Editing a nanobody against a Poribacteria sorting domain

A phenylalanine lies on a strand of the target, its greasy ring flanked by a tyrosine, a glutamine and several threonines, with a short loop nearby. This patch belongs to a secretion system C-terminal sorting domain-containing protein from a Poribacteria bacterium, and the binder facing it is a 126-residue nanobody. Every structure and binding effect here comes from computation, not measurement.

The target sequence: MGLFYERLLAQTQLLANYPNPFNSETWIPFKLAQDSIVTARIYDVTGKQIRIIELGHIAAGNYVESSKAIYWDGRTQDGEQVSSGTYFYQIEAGDYTETRKMVILK

The starting nanobody: QVQLVESGGGLVQAGGSLRLSCAASGRTSSDATMGWFRQAPGKEREIVGAILPRFDFEYYADSVRGRVTISRDYAQNTVYLQMNSLKPEDTAVYYCAALEDLRNLLYTAPENYDYWGQGTQVTVSS

Backbone model:
């Protein structure tokens, strides 16, 4: 128990989305070291925020499998499908923040 | 403290090519976003392109897409802007700039950059 607990308390980490590139949908996996309010934000190549995904307060754990990872359907906040190209996704979990790049190929 | 010095500007005929250099001195992050901007007389400073090494990503404004390339020499701490097929409307003072905050994705807006060079004049004659 102690060894597993210590390993589960590693650091919070934003992981690479899958699939990438993607056509219509992708999953954004992450690991959460402590209970946090978690928000994901998606930006286009000009730095404009096009989507926010608020998970609220969630427990520490691994959010890697498709049933637990953050889901994005390739749509803006207004429901419009985005075009092919490069996008950035950013996670905010307490004072942790990290940004990664993803690619849409339709 | 970071200092940026542009060079390579000058007079060139339309259709010609020019390579601008931006030498950085002082401590800059190897992941810092580097932008190239230009300002023509009577106009606001506008982005030409940016290199975002953290994301292995380059951005180019529509007005120059296909005609310019940004590259970086980490050993020389220098960023280049290769400009081809130059047009008279490319005449401007060209500036390089550094954006140190990697979380700031507003790299097309000049007001978000932390350090600026003094600029180099590019003049494209017809």
């Amino acid at each position: 128990m102690g060894l597993f607990y210590e390993r589960l308390l590693a650091q919070t980490q934003l992981l690479a989305n899958y699939p990438n590139p993607f056509n219509s949908e992708t999953w954004i996996p992450f690991k959460l070291a402590q209970d946090s309010i978690v928000t994901a934000r998606i930006y286009d190549v000009t730095g404009k925020q096009i989507r926010i995904i608020e998970l609220g307060h969630i427990a520490a754990g691994n959010y890697v499998e498709s049933s637990k990872a953050i889901y994005w359907d390739g749509r803006t906040q207004d429901g419009e499908q985005v075009s092919s190209g490069t996008y950035f996704y950013q996670i905010e979990a307490g004072d942790y923040t990290e940004t990664r790049k993803m690619v849409i190929l339709k | 403290q970071v200092q940026l010095v542009e060079s390579g500007g000058g007079l060139v005929q339309a259709g010609g090519s020019l390579r601008l250099s931006c030498a950085a001195s002082g401590r800059t992050s190897s992941d810092a976003t580097m932008g190239w901007f230009r300002q023509a007389p009577g106009k606001e400073r506008e982005i030409v392109g940016a290199i975002l090494p953290r994301f292995d990503f380059e951005y180019y404004a529509d007005s120059v897409r296909g005609r310019v390339t940004i590259s970086r020499d980490y050993a020389q701490n220098t960023v280049y802007l290769q400009m081809n097929s130059l047009k008279p409307e490319d005449t401007a003072v060209y500036y390089c700039a550094a954006l140190e905050d990697l979380r700031n994705l507003l790299y097309t807006a000049p007001e978000n950059y932390d350090y600026w060079g003094q600029g180099t004049q590019v003049t494209v004659s017809s």

Numbering runs sequentially along each chain, with no antibody scheme. That central ring is the target's Phe88. In the nanobody's CDR2 loop, Phe55 and Phe57 both lean on it, residues 55 and 56 hydrogen bond through backbone to the target's Lys101, and Arg54 forms a salt bridge with the target's Glu98. In CDR3, Arg103 rests on the target's Thr97, Leu105 covers its Tyr43 and Phe88, and Tyr107 hydrogen bonds to the backbone of its Val45.

Each candidate edits the working design, meaning the best nanobody so far, and replaces it only if predicted to do better.

The first candidate has serine in place of Leu105, which basically pushes predicted binding downward. Leucine lies against the target's Tyr43 and Phe88, while the serine version finds no dependable placement. A small polar side chain probably leaves those rings poorly covered.

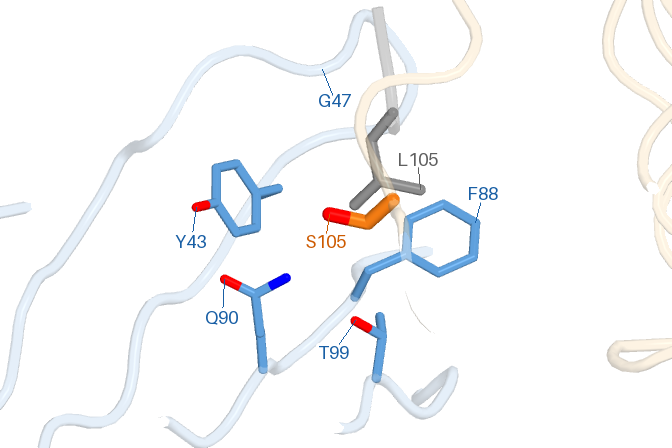
Serine in place of Leu105 near the target's Tyr43 and Phe88, with the old side chain gray, the new one orange and target residues blue. The close-ups each come from a single predicted structure, whose polar contacts are dashed; a bond that most other predictions lack is treated as absent in the text.

Putting arginine in place of Ser30, in CDR1, and valine in place of Arg54 hurts predicted binding. Ser30 has no lasting contact to lose, whereas valine cannot keep Arg54's salt bridge to the target's Glu98. The modelled complex becomes uncertain, and either edit could be responsible.

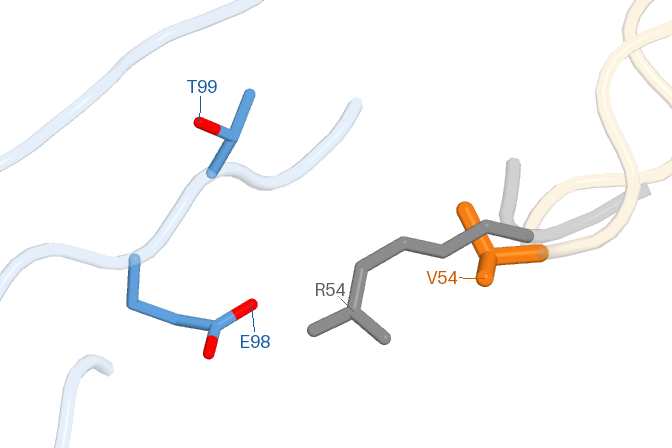
Valine in place of Arg54, overlaid on the earlier pose beside the target's Glu98 and Thr99.

Compared with the working design, a nanobody with asparagine in place of Phe55 and threonine in place of Arg103 shows a loss of predicted affinity. Phe55 covers the target's Phe88, Thr99 and Lys101, and Arg103 reaches its Thr97. Both replacements are shorter and offer less nonpolar surface, which may be why no clear binding position emerges.

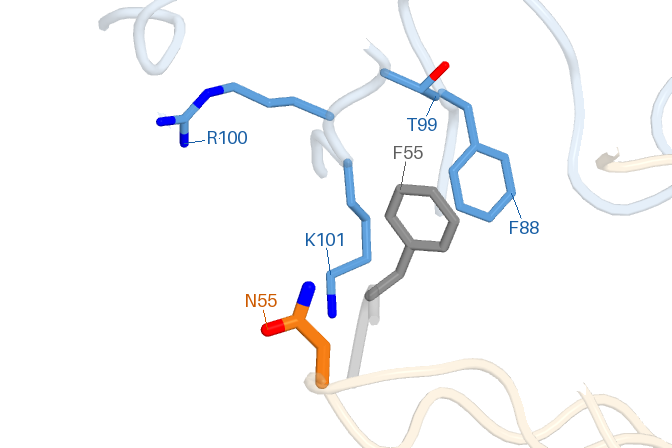
Asparagine in place of Phe55, overlaid on the earlier pose with the target's Phe88, Thr99 and Lys101.

Next come tyrosine in place of Arg54 and proline in place of Phe55, and the computed consequence for complex formation is a loss. The model cannot settle on a pose. Tyrosine lacks the charge for the salt bridge, while proline restricts the backbone just where it bonds to the target's Lys101, so both are suspects.

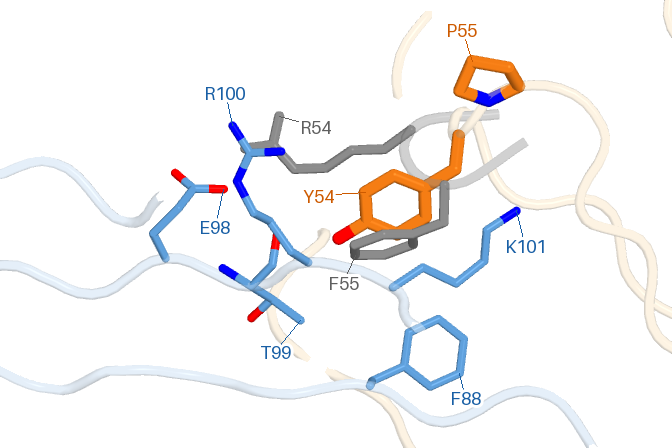
Tyrosine in place of Arg54 and proline in place of Phe55, overlaid on the earlier pose near the target's Glu98 and Lys101.

For predicted binding, leucine in place of Phe55 is beneficial, and this candidate becomes the working design. Leucine keeps the contacts with the target's Phe88 and Thr99 and the backbone bond to its Lys101, but now leans on its Arg100 instead of Lys101. Over in CDR3, Arg103 gains a backbone hydrogen bond to the target's Gln90, and Tyr107 meets its Thr46. A smaller hydrophobic side chain may let both loops seat more snugly.

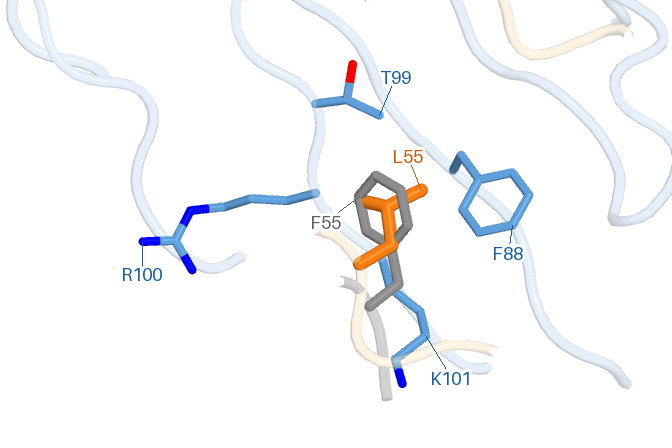
Leucine in place of Phe55 among the target's Phe88, Thr99, Arg100 and Lys101.

With asparagine in place of Arg103 and tyrosine in place of Leu105, binding is expected to fall sharply. No reliable pose remains. Asparagine may be too short to reach the target's Thr97, and a rigid tyrosine may crowd its Tyr43 and Phe88, though the pair cannot be judged separately.

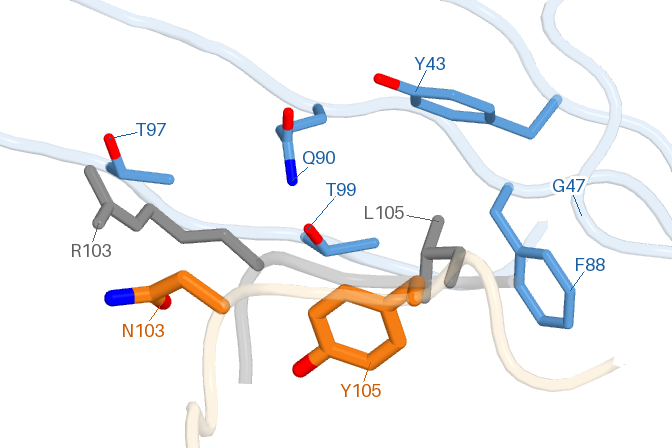
Asparagine in place of Arg103 and tyrosine in place of Leu105, with the target's Tyr43, Phe88, Gln90 and Thr97.

Valine in place of Leu55 basically pushes predicted binding far downward, leaving the docking uncertain. Valine is a carbon shorter and branches right beside the backbone. With these particular neighbours, it may struggle to span the target's Phe88, Thr99 and Arg100 as leucine does.

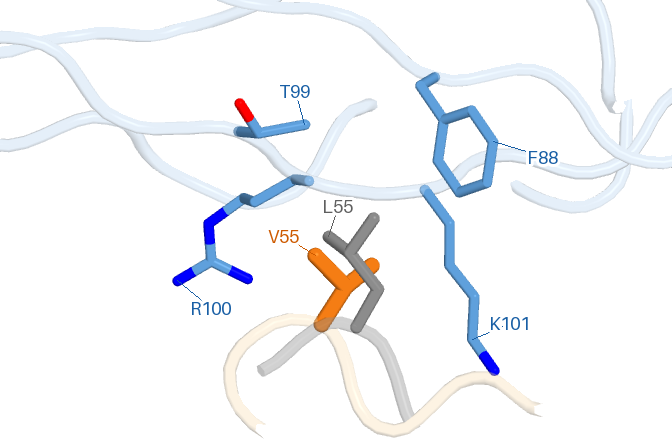
Valine in place of Leu55, facing the target's Phe88, Thr99 and Arg100.

Phenylalanine in place of Leu55, together with tryptophan in place of Phe57, badly hurts predicted binding. The first edit undoes the earlier gain, so this is simply the starting nanobody with Trp57, yet it has no convincing pose. Tryptophan's double ring may be too bulky for Phe57's spot against the target's Val45, Thr86 and Phe88.

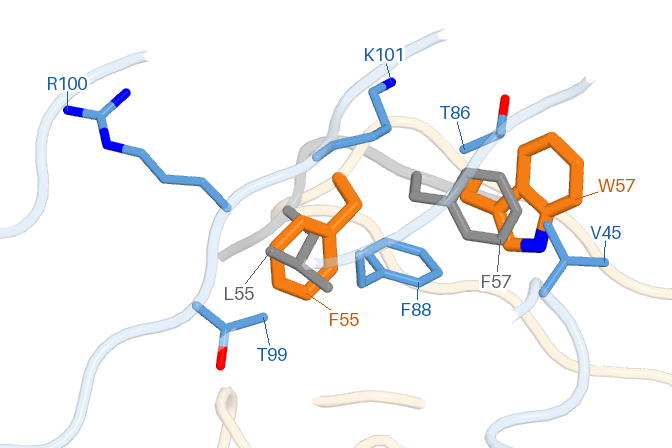
Phenylalanine in place of Leu55 and tryptophan in place of Phe57, around the target's Val45, Thr86 and Phe88.

Against the working design, a nanobody carrying methionine in place of Leu105 and tyrosine in place of Leu106 shows a gain in predicted affinity, and both edits are kept. Long, flexible methionine holds on to the target's Tyr43 and Phe88 and also reaches its Thr99. Position 106 moves from the target's Gly47 to its Tyr43, and the nanobody's Thr108 gains a hydrogen bond to the backbone of the target's Thr46. Wider coverage is a plausible explanation, with the credit going to the pair.

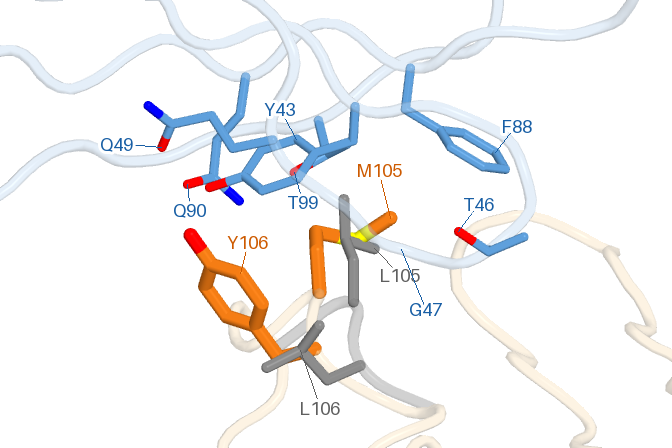
Methionine in place of Leu105 and tyrosine in place of Leu106, near the target's Tyr43, Gly47, Phe88 and Thr99.

Valine in place of Leu55 returns on this new background, and the result for modelled complex formation is a loss. This time the pose holds. Valine keeps the target's Thr99 and Arg100 and the backbone bond to its Lys101, but falls short of its Phe88, which likely accounts for the drop.

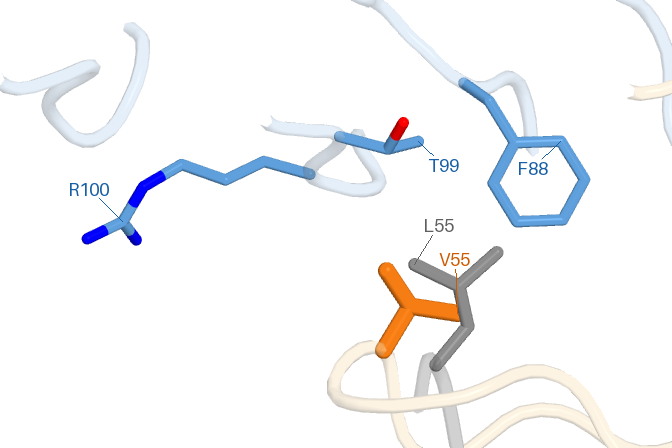
Valine in place of Leu55 alongside the target's Phe88, Thr99 and Arg100.

Glutamine in place of Arg54, combined with valine in place of Leu55, is beneficial for predicted binding, and both join the working design. The salt bridge to the target's Glu98 disappears and glutamine only grazes its Thr99, but valine now reaches its Phe88. Since glutamine is the only difference from the previous candidate, it is what turns the result around. Perhaps releasing the salt bridge lets the loop shift enough for a short side chain to fit.

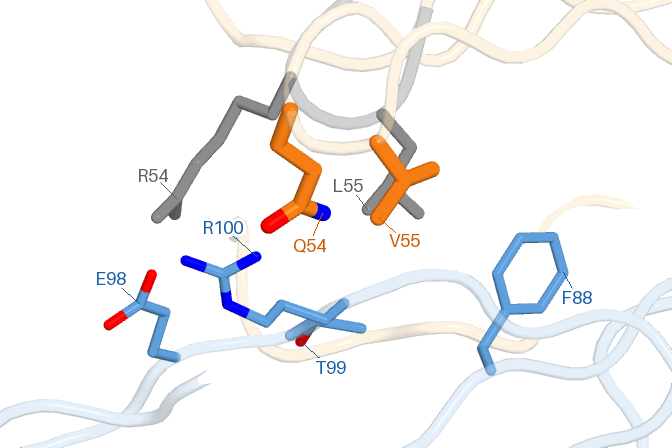
Glutamine in place of Arg54 and valine in place of Leu55, with the target's Phe88, Glu98 and Thr99.

Once threonine is in place of Glu58, binding is expected to decrease. Neither side chain at this CDR2 position touches the target consistently, so the contacts offer no explanation.

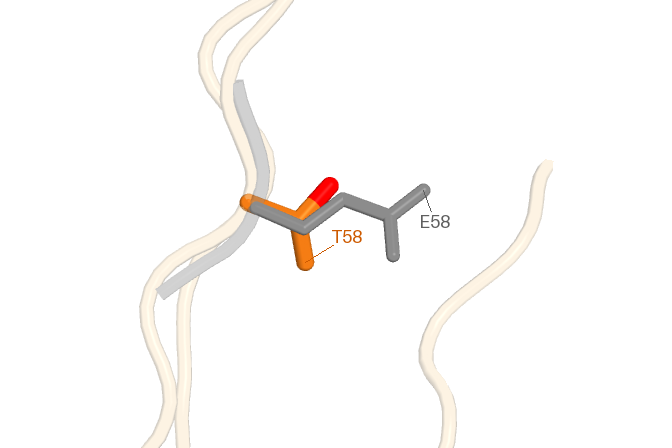
Threonine in place of Glu58, with no target residue near enough to draw.

Basically, methionine in place of Tyr107 sends predicted binding steeply downward. Tyrosine hydrogen bonds to the backbone of the target's Val45 and lies across its Thr46 and Gly47. Methionine retains only the Thr46 contact. The target's loop seems to suit a flat ring tipped with a hydroxyl, and methionine has neither feature.

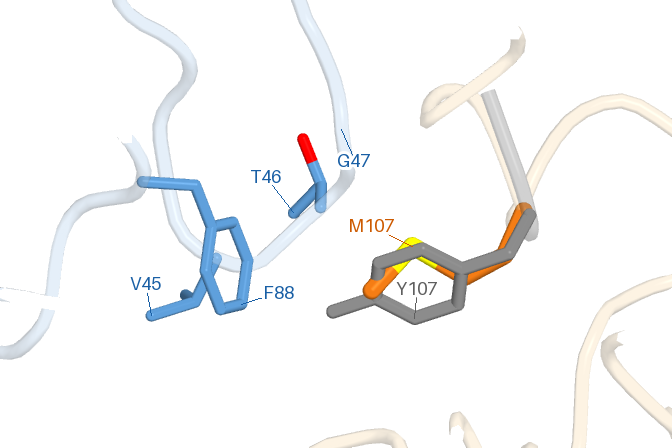
Methionine in place of Tyr107 by the target's Val45, Thr46 and Gly47.

Pairing asparagine in place of Arg103 with leucine in place of Tyr107 greatly hurts predicted binding, and the complex cannot be modelled with confidence. Leucine has no hydroxyl to offer the target's Val45 backbone, and asparagine lacks arginine's reach toward its Thr97. Either shortfall could matter.

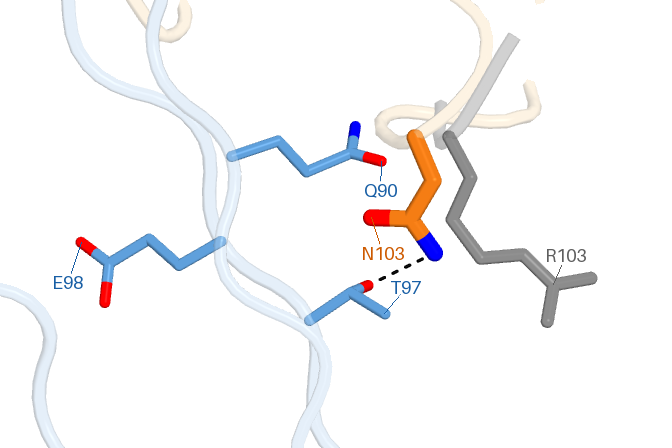
Asparagine in place of Arg103 near the target's Gln90 and Thr97.

Relative to the working design, the nanobody with lysine in place of Arg103 shows a large loss of predicted affinity. The positive charge and the backbone bond to the target's Gln90 survive, but the contact with its Thr97 goes, and Tyr107 slips off its Gly47. Charge alone appears insufficient, and arginine's broad, flat tip may be what fits here.

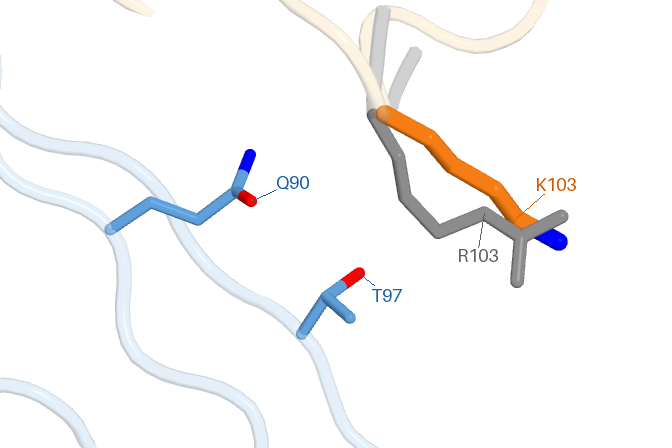
Lysine in place of Arg103 beside the target's Gln90 and Thr97.

For leucine in place of Met105 and aspartate in place of Tyr106, the computed effect on complex formation is a large loss. The pose shifts, leaving leucine on the target's Tyr43 alone and aspartate just brushing its Gly47. The bonds from Arg103 to the target's Gln90 and from Thr108 to its Thr46 also vanish. Leucine served at 105 earlier, which casts suspicion on the small, charged aspartate without proving the case.

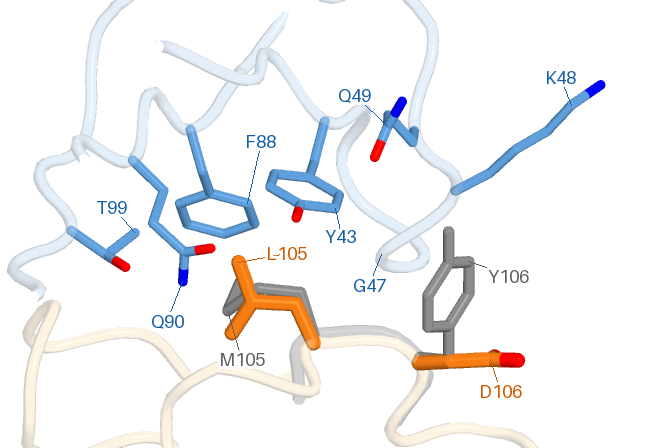
Leucine in place of Met105 and aspartate in place of Tyr106, near the target's Tyr43, Gly47 and Phe88.

Leucine in place of Val55 with leucine in place of Tyr107 is strongly detrimental to predicted binding, and no stable placement is found. Leucine has worked at 55 before, though beside Arg54. The likelier cause is losing Tyr107's ring and its bond to the target's Val45, as the methionine candidate suggests.

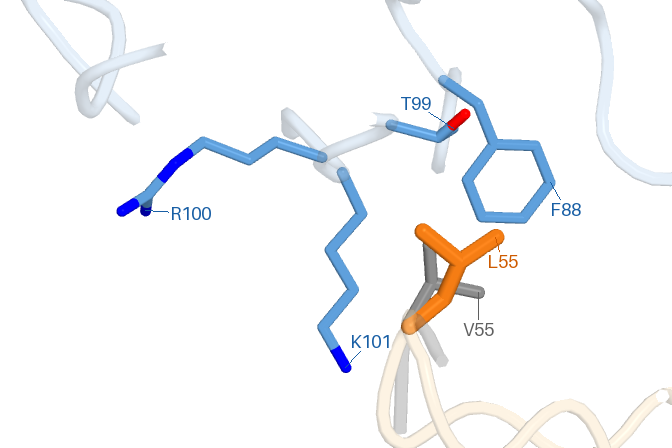
Leucine in place of Val55 against the target's Phe88, Thr99 and Arg100.

Given leucine in place of Gln54 and aspartate in place of Tyr106, binding is expected to drop a long way. The pose is again unresolved. Gln54 has little contact to give up, whereas Tyr106 rests on the target's Tyr43. Both candidates with aspartate here fare badly, although neither tests it alone.

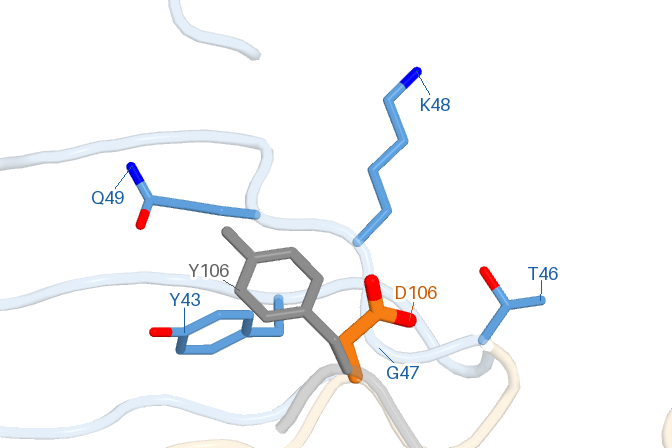
Aspartate in place of Tyr106, overlaid on the earlier pose near the target's Tyr43, Gly47 and Lys48.

Histidine in place of Asn104 basically pushes predicted binding upward, and it is kept. Neither residue makes steady contact with the target, but nearby Tyr106 gains a backbone-to-backbone hydrogen bond with the target's Gly47. Histidine may act indirectly, by adjusting the shape of CDR3.

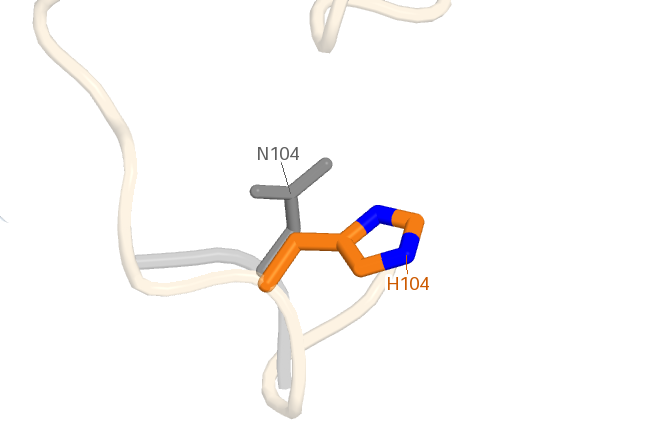
Histidine in place of Asn104, with no target residue within drawing range.

That candidate is the best overall. It carries Gln54, Val55, His104, Met105 and Tyr106, has a confidently modelled interface, and is predicted to bind far better than the start.

Its sequence: QVQLVESGGGLVQAGGSLRLSCAASGRTSSDATMGWFRQAPGKEREIVGAILPQVDFEYYADSVRGRVTISRDYAQNTVYLQMNSLKPEDTAVYYCAALEDLRHMYYTAPENYDYWGQGTQVTVSS

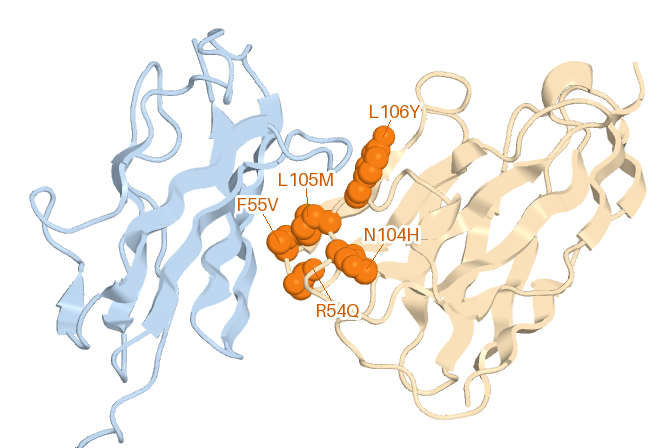
The final complex, with the target pale blue, the nanobody pale orange and the side chains that differ from the start as orange spheres.

The predictions favor a close hydrophobic fit around the target's Phe88, supplied by nanobody positions 55, 57 and 105. That means a modest aliphatic side chain at 55, phenylalanine over tryptophan at 57, and a long, flexible methionine at 105, which arrived together with Tyr106. Valine at 55 comes out ahead only with glutamine at 54, a pairing that does without the salt bridge to the target's Glu98.

Around that core, the predictions favor hydrogen bonds involving backbone. Nanobody residues 55 and 56 hold the target's Lys101, and Arg103 bonds to its Gln90 while resting on its Thr97. Tyr106, Tyr107 and Thr108 grip the target's loop from Val45 to Lys48, with Tyr106 ending up against its Gly47 and Lys48. Glu58 and His104 are preferred despite making no steady contact. The edits to avoid, on these predictions, are replacing Arg103 even with lysine, giving up the tyrosine at 107, putting serine at 105 and, less certainly, putting aspartate at 106.